# Side-chain requirements of a minibinder against a DUF4332 protein

The surface covered by the binder, on a DUF4332 domain-containing protein from *Halothiobacillus*, consisted of helices and adjoining loops in which charged and polar side chains lay alongside a few hydrophobic ones. All structures and binding effects described here were computed, and none was measured.

Target sequence, possibly a single domain of the protein: MATAVTDLRGMTDALLTECKVQNIRDVDQLTEALASPAARKQWADKAGMPTQEILTLANRADLSRINGVGGAFSDLLEAAGVDTVKELAHRRADNLHQKMLEVNAEKKLTMREPTPAQVEDWIAQAKTLGGKISY

Starting binder sequence, 93 residues: SEEKDILNIAEKRLDPTFNVIMEDFPDDKKLKKLYKKAKKLIRKNLEKAIKALEEYFKYLSEIGIKGERHAYQLEVIKEIIEALKKLLKKKNQ

The predicted pose of the binder on its target:
Amino acid sequence: MATAVTDLRGMTDALLTECKVQNIRDVDQLTEALASPAARKQWADKAGMPTQEILTLANRADLSRINGVGGAFSDLLEAAGVDTVKELAHRRADNLHQKMLEVNAEKKLTMREPTPAQVEDWIAQAKTLGGKISY
Amino acid sequence: SEEKDILNIAEKRLDPTFNVIMEDFPDDKKLKKLYKKAKKLIRKNLEKAIKALEEYFKYLSEIGIKGERHAYQLEVIKEIIEALKKLLKKKNQ
């Protein structure tokens, strides 16, 4: 089951209204809707928001397609330099896990750190799902 | 503004290129220096940023990293360069 857009961190009332207008209910649909720069600009203009904020939301929706990635783990991945499924697919599990531990020691984004097995699983999912965000 | 958005995206996309490459070259001081120079210049001077990114791209190409992970990072850097060149062209019109 795909994560509902209402559960996505950083979702605003203005953007939820646009999701409702376009019949977008989950992160798979939102990722497709915000995949291109042109689409993100159109949403930004309608919402009166910077395009950067729309891209941040699109990246979160993209990462949320990975089972087990949400909330604090999504924030930790972003802080470790992984914004998208495509980038996740290109990381080495052991190095990414170590980086996430280092980042969390500094920023304390989560009380429960990911295990090596979780990171390996996320990367395997990312390789199967493929990237959708373009620039 | 459109320019600010383009610069924000360029800067943010550059970070993963460094992180992925450092996995293979953790002690390469020149790599770190080239990355930091390019990142700093993106918001300060568009022409100098483009030149710094081209130097970063050239160095990464020269150290001979093979495989899909490295090729993807070079592709990302090239896309950033082209976006900034397009922006520079617009500003000169």

In helix 1 of the binder, I9 rested against target L55 and Y135, R13 against Y135, P16 against E87 and V20 against R91, while E23 and D24 formed salt bridges with target R91 and R92, respectively. In binder helix 4, E68, R69 and Y72 gathered around target H90. Each mutant was made from, and compared with, the best design so far, termed the incumbent. All substitutions were in the binder.

## Helix 4 and the adjoining loop

The mutant N8L/E68T was predicted to bind far worse than the starting design. Binder N8 had grazed target Q52, and E68 had rested on target H90. The mutant could not be placed reliably on the target, so its contacts offered no explanation, and neither substitution could be blamed individually.

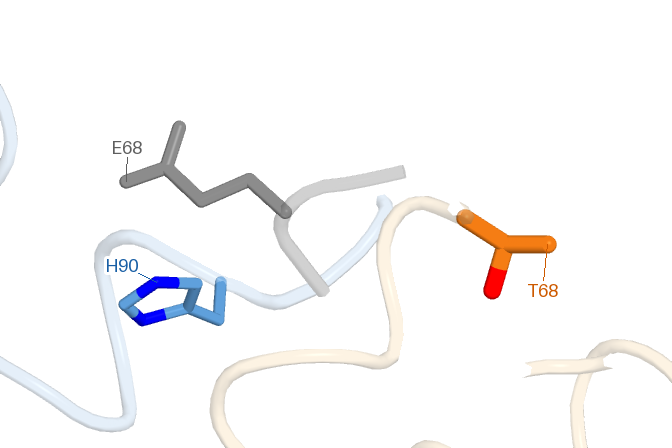
E68T overlaid on the earlier design's pose, with the old side chain in gray, the new one in orange and target H90 in blue. Throughout, dashed lines are the polar contacts of just the one model drawn; the description keeps to bonds found in a majority of the models.

With R69Q, the modelled interaction became stronger, and this mutant became the incumbent. The arginine had lain against target H90 and R92, hydrogen bonding to the H90 backbone. Glutamine instead hydrogen bonded to target R91 and the R92 backbone. Binder E68 also gained a salt bridge to target K127, and binder Q73 a hydrogen bond to target E87, although E23 lost its packing against target N95. A neutral amide probably suited this arginine-bearing loop better than another positive charge.

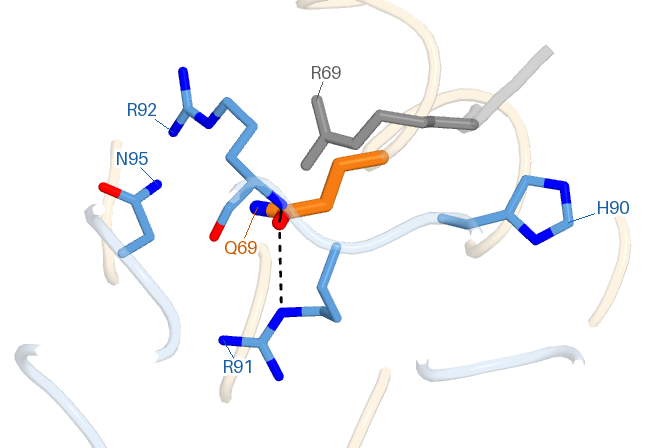
R69Q beside target H90, R91, R92 and N95.

G67D was predicted to bind better and was carried forward. The glycine, in a binder loop, had made no persistent contact, whereas aspartate formed a salt bridge with target R92, suggesting a benefit from charge pairing. Binder Q69 also gained a hydrogen bond to target N95, and binder E75 a salt bridge to target K86.

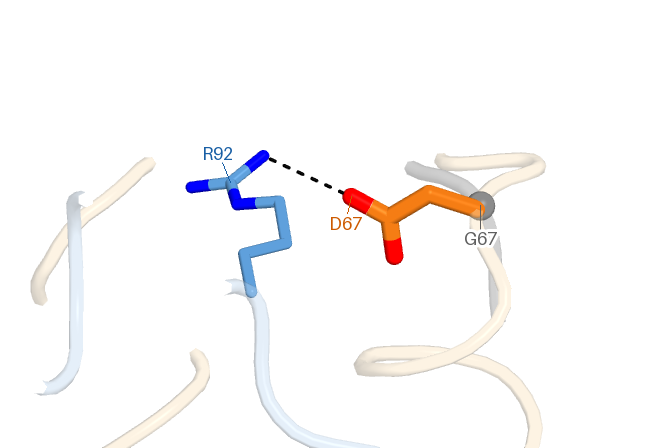
G67D and target R92.

The pair I9L/E68L weakened the modelled interaction. Leucine at position 9 kept contact with target Y135 but lost L55. At position 68, it gave up the salt bridge to target K127 and only brushed H90, while the bond from binder Q69 to target N95 disappeared. Either substitution could have been responsible.

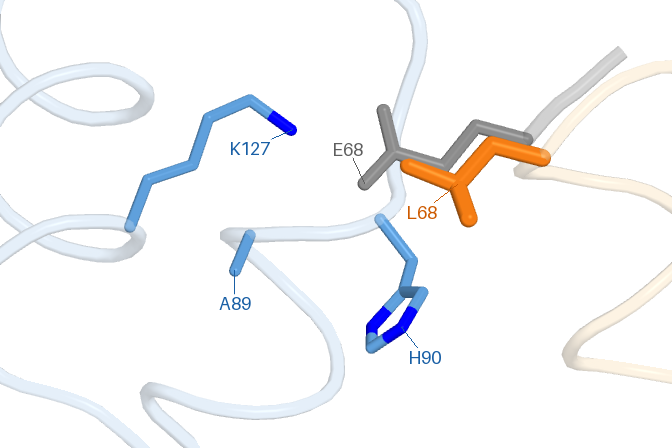
E68L with target A89, H90 and K127.

E68K left predicted binding about the same. Lysine scarcely reached target H90, and both the bridge to target K127 and the Q69 bond to target N95 were lost, while binder D5 and D67 gained packing against target T51 and R92. Tolerance of this charge reversal suggested that the K127 bridge was dispensable. The incumbent retained E68.

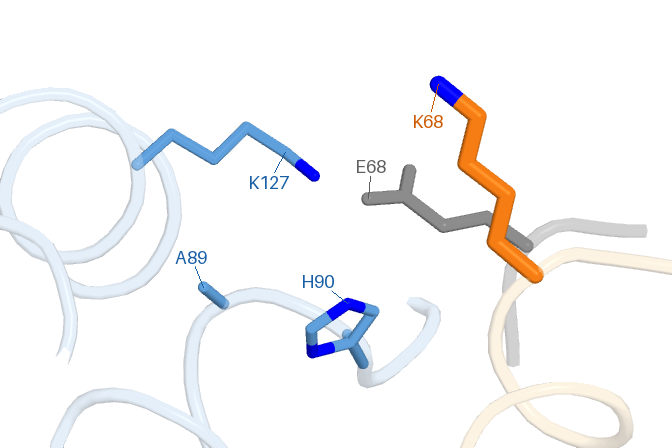
E68K near target A89, H90 and K127.

## Helices 1 and 4 and the residues between them

E23F/E62K strengthened the modelled interaction and became the incumbent. Binder E23 had by then only skimmed target R91, N95 and K99, and phenylalanine settled against N95 and Q98. Position 62, in helix 3, made no lasting contact in either form. Binder P16 gained contact with target G81, while the Q69 bond to target R91 and the E75 bridge to target K86 were lost. The new packing was a plausible contributor, but the two substitutions were not tested separately.

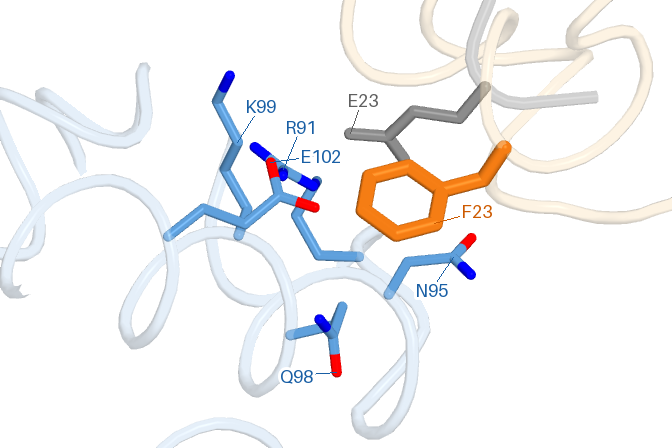
E23F among target R91, N95, Q98, K99 and E102.

Predicted binding was far worse for I9V/D67W. The shorter valine retained target Y135 but no longer reached L55, and tryptophan gave up the bridge to target R92 without finding another partner. Binder E68 also lost its contacts with target H90 and K127, and Q69 its packing against target R91, suggesting a disturbance that extended into helix 4.

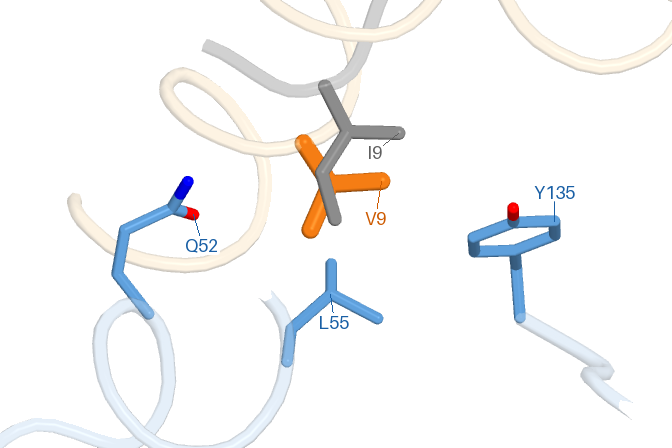
I9V with target Q52, L55 and Y135.

Y72N was predicted to bind worse. The tyrosine in helix 4 had spanned target K86, E87 and H90, whereas asparagine touched H90 and hydrogen bonded to E87. Binder E68 and Q69 gained hydrogen bonds to the target as well, but these apparently could not replace the broad surface of the ring.

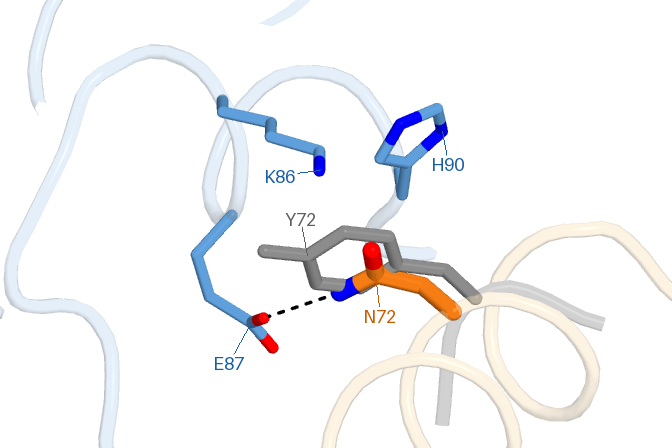
Y72N beside target K86, E87 and H90.

For R13K/E68Q, the modelled interaction was weaker. Lysine lay against target Y135 as arginine had, but glutamine held neither target H90 nor K127, and the Q69 bond to target N95 was lost. The contacts pointed toward position 68, without excluding a cost at position 13.

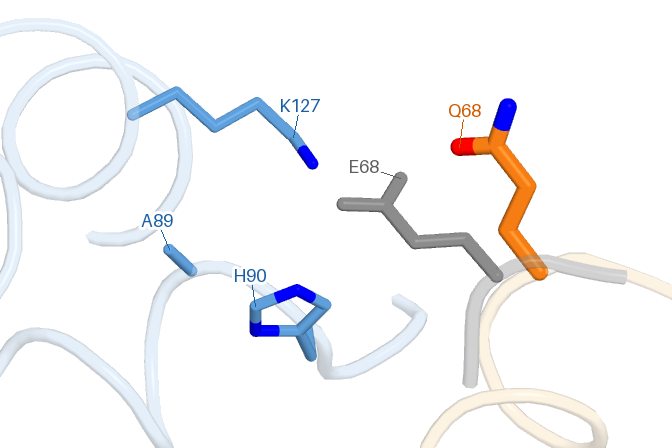
E68Q with target A89, H90 and K127.

D67P made the modelled interaction much weaker. The bridge to target R92 vanished, together with the E68 contacts to target H90 and K127 and the packing of Q69 against target R91. Besides removing the charge, proline may have constrained the binder loop unfavorably.

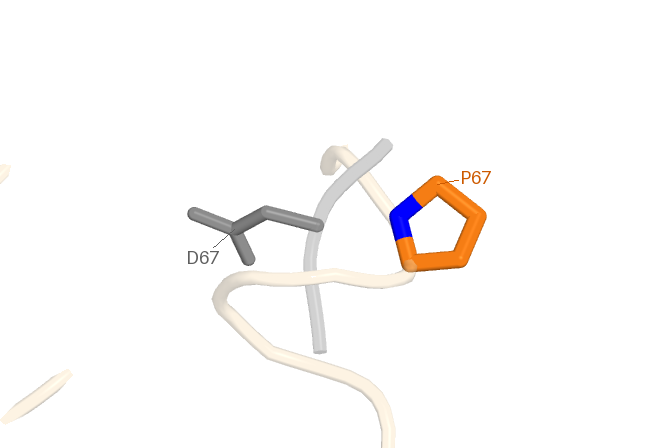
D67P with the old binder overlaid on the new pose and no target residue near enough to draw.

F57R made little difference to predicted binding and was not retained. Neither side chain at this helix 3 position engaged the target consistently, which probably explained why so large a chemical change was tolerated.

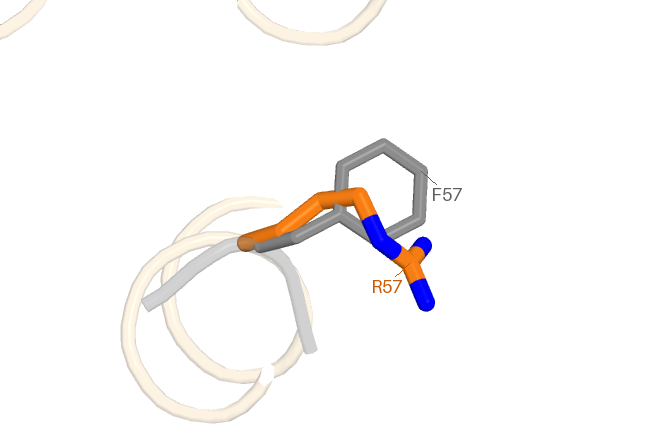
F57R, with no target residue close enough to be shown.

The mutant D67T was predicted to bind far worse. Threonine made no stable target contact, and the bridge to target R92 was the only interaction lost. Since threonine has neither the bulk of tryptophan nor the ring of proline, the missing carboxylate was the simplest explanation common to all three.

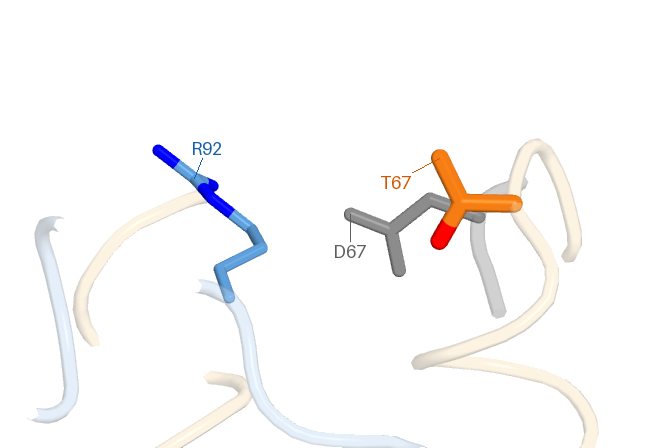
D67T and target R92.

## Helix 1 and the contact with target H90

With D5E, the modelled interaction was essentially unchanged, and D5 stayed. Aspartate had just reached target T51, and the longer glutamate lay against it more fully, to no evident advantage.

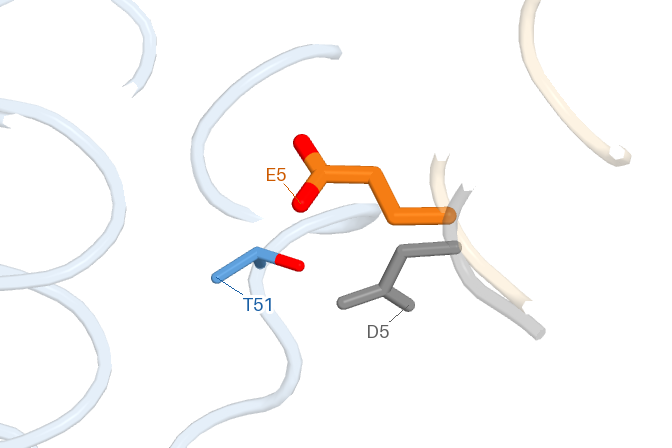
D5E and target T51.

F23S was predicted to bind about as well as the incumbent, which kept F23. Serine exchanged packing against target N95 and Q98 for a hydrogen bond to N95. An aromatic ring therefore seemed unnecessary on this polar patch.

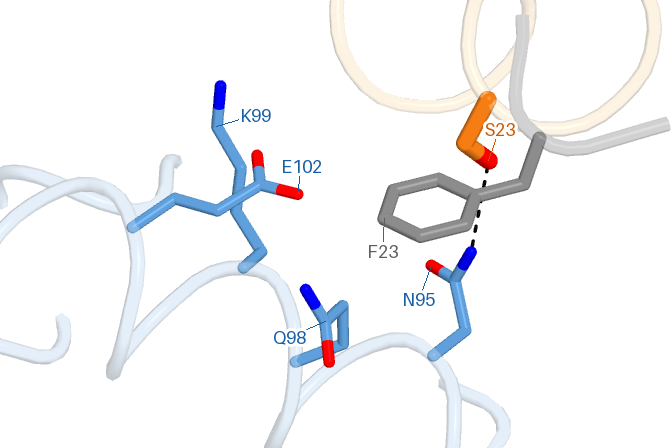
F23S near target N95, Q98, K99 and E102.

D5N/F23Q left the modelled interaction at a similar strength and was not adopted. Asparagine turned a glancing contact with target T51 into a hydrogen bond. Glutamine lost target Q98 but rested on N95 and bonded to its backbone. The tolerance of three different neutral residues at position 23 suggested that the earlier gain might have owed something to removing the glutamate, or to E62K.

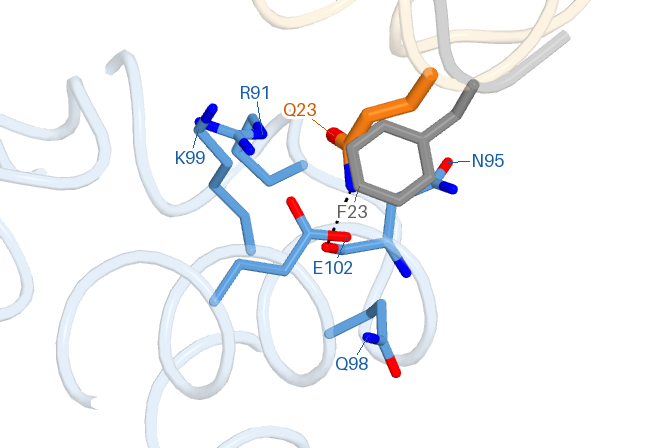
F23Q among target R91, N95, Q98, K99 and E102.

Predicted binding became worse with E68H. Histidine stayed against target H90, but the bridge to target K127 and the Q69 bond to target N95 were lost. E68K had shed the same interactions without penalty, so the contacts did not explain this result.

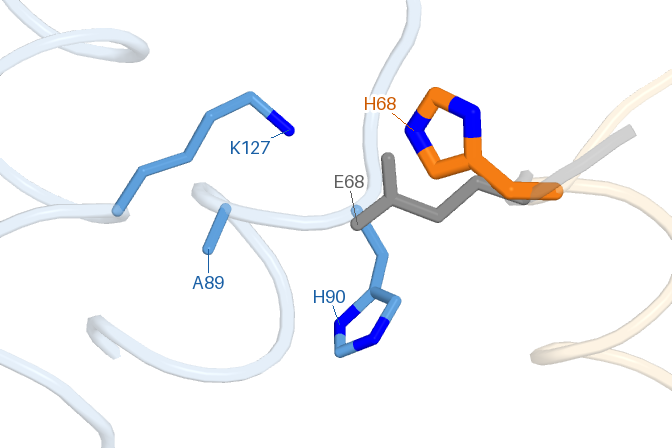
E68H beside target A89, H90 and K127.

P16D/E68S was predicted to bind better and became the incumbent. Serine replaced the glutamate's packing and salt bridge with a hydrogen bond to target H90. Binder P16 had touched target G81, whereas aspartate sat near target D83, a pairing of like charges that would ordinarily be unfavorable. Earlier in helix 1, D5 gained contact with target P50 and a hydrogen bond to the T51 backbone, and I9 reached target Q52.

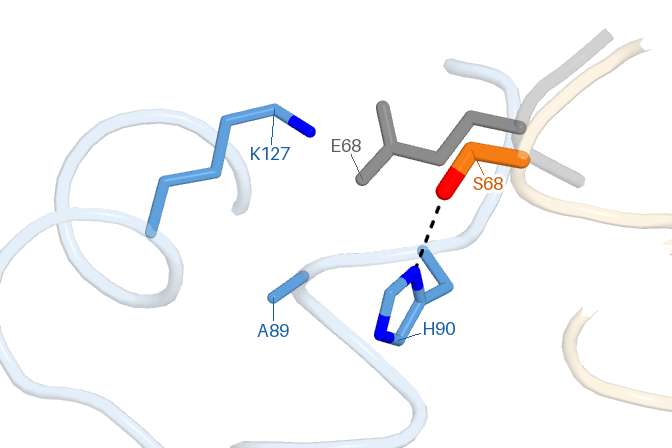
E68S with target A89, H90 and K127.

The reversion D16P weakened the modelled interaction, so D16 was kept. Proline recovered contact with target G81, but binder I9 lost target Q52, binder K12 lost a salt bridge to target D83, and Q69 lost its bond to target R91. This comparison isolated a contribution from position 16 in the presence of S68. Proline lacks the backbone amide hydrogen used in helical bonding, and its removal may have seated helix 1 well enough to outweigh the charge repulsion.

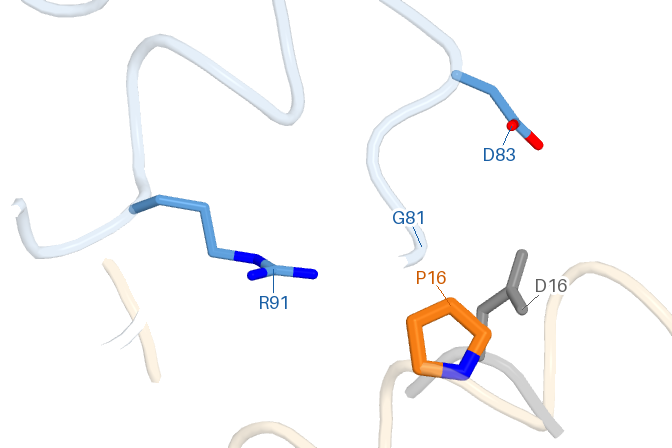
D16P near target G81, D83 and R91.

## The interface as a whole

The best design overall carried P16D/E23F/E62K/G67D/E68S/R69Q. It was predicted to bind far better than the starting design, and its interface was modelled with confidence.

Final binder sequence: SEEKDILNIAEKRLDDTFNVIMFDFPDDKKLKKLYKKAKKLIRKNLEKAIKALEEYFKYLSKIGIKDSQHAYQLEVIKEIIEALKKLLKKKNQ

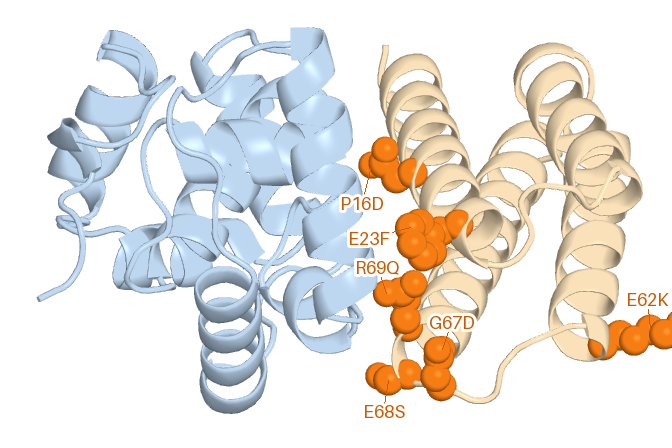
The final complex, with the target in pale blue, the binder in pale orange and side chains differing from the start as orange spheres.

The predictions most clearly favored a binder that complemented the target segment from H90 to R92. This meant aspartate at binder position 67, joining D24 in pairing with target R92, a neutral hydrogen-bonding glutamine rather than arginine at 69, and a broad tyrosine ring at 72 across target K86, E87 and H90. Position 68 followed no simple charge rule: glutamate and lysine were comparable, histidine was disfavored, and serine appeared in the best design without being tested alone.

Along helix 1, the predictions favored aspartate over proline at 16. Isoleucine at 9 reached both target L55 and Y135, although its alternatives were tested only in double mutants. Binder K12, R13 and V20 supplied further contacts whose individual importance was not established, while positions 5 and 23 accepted varied side chains. The changes to avoid, according to the models, were proline at 16, a return to arginine at 69, a small amide in place of Y72 and, above all, loss of the carboxylate at 67.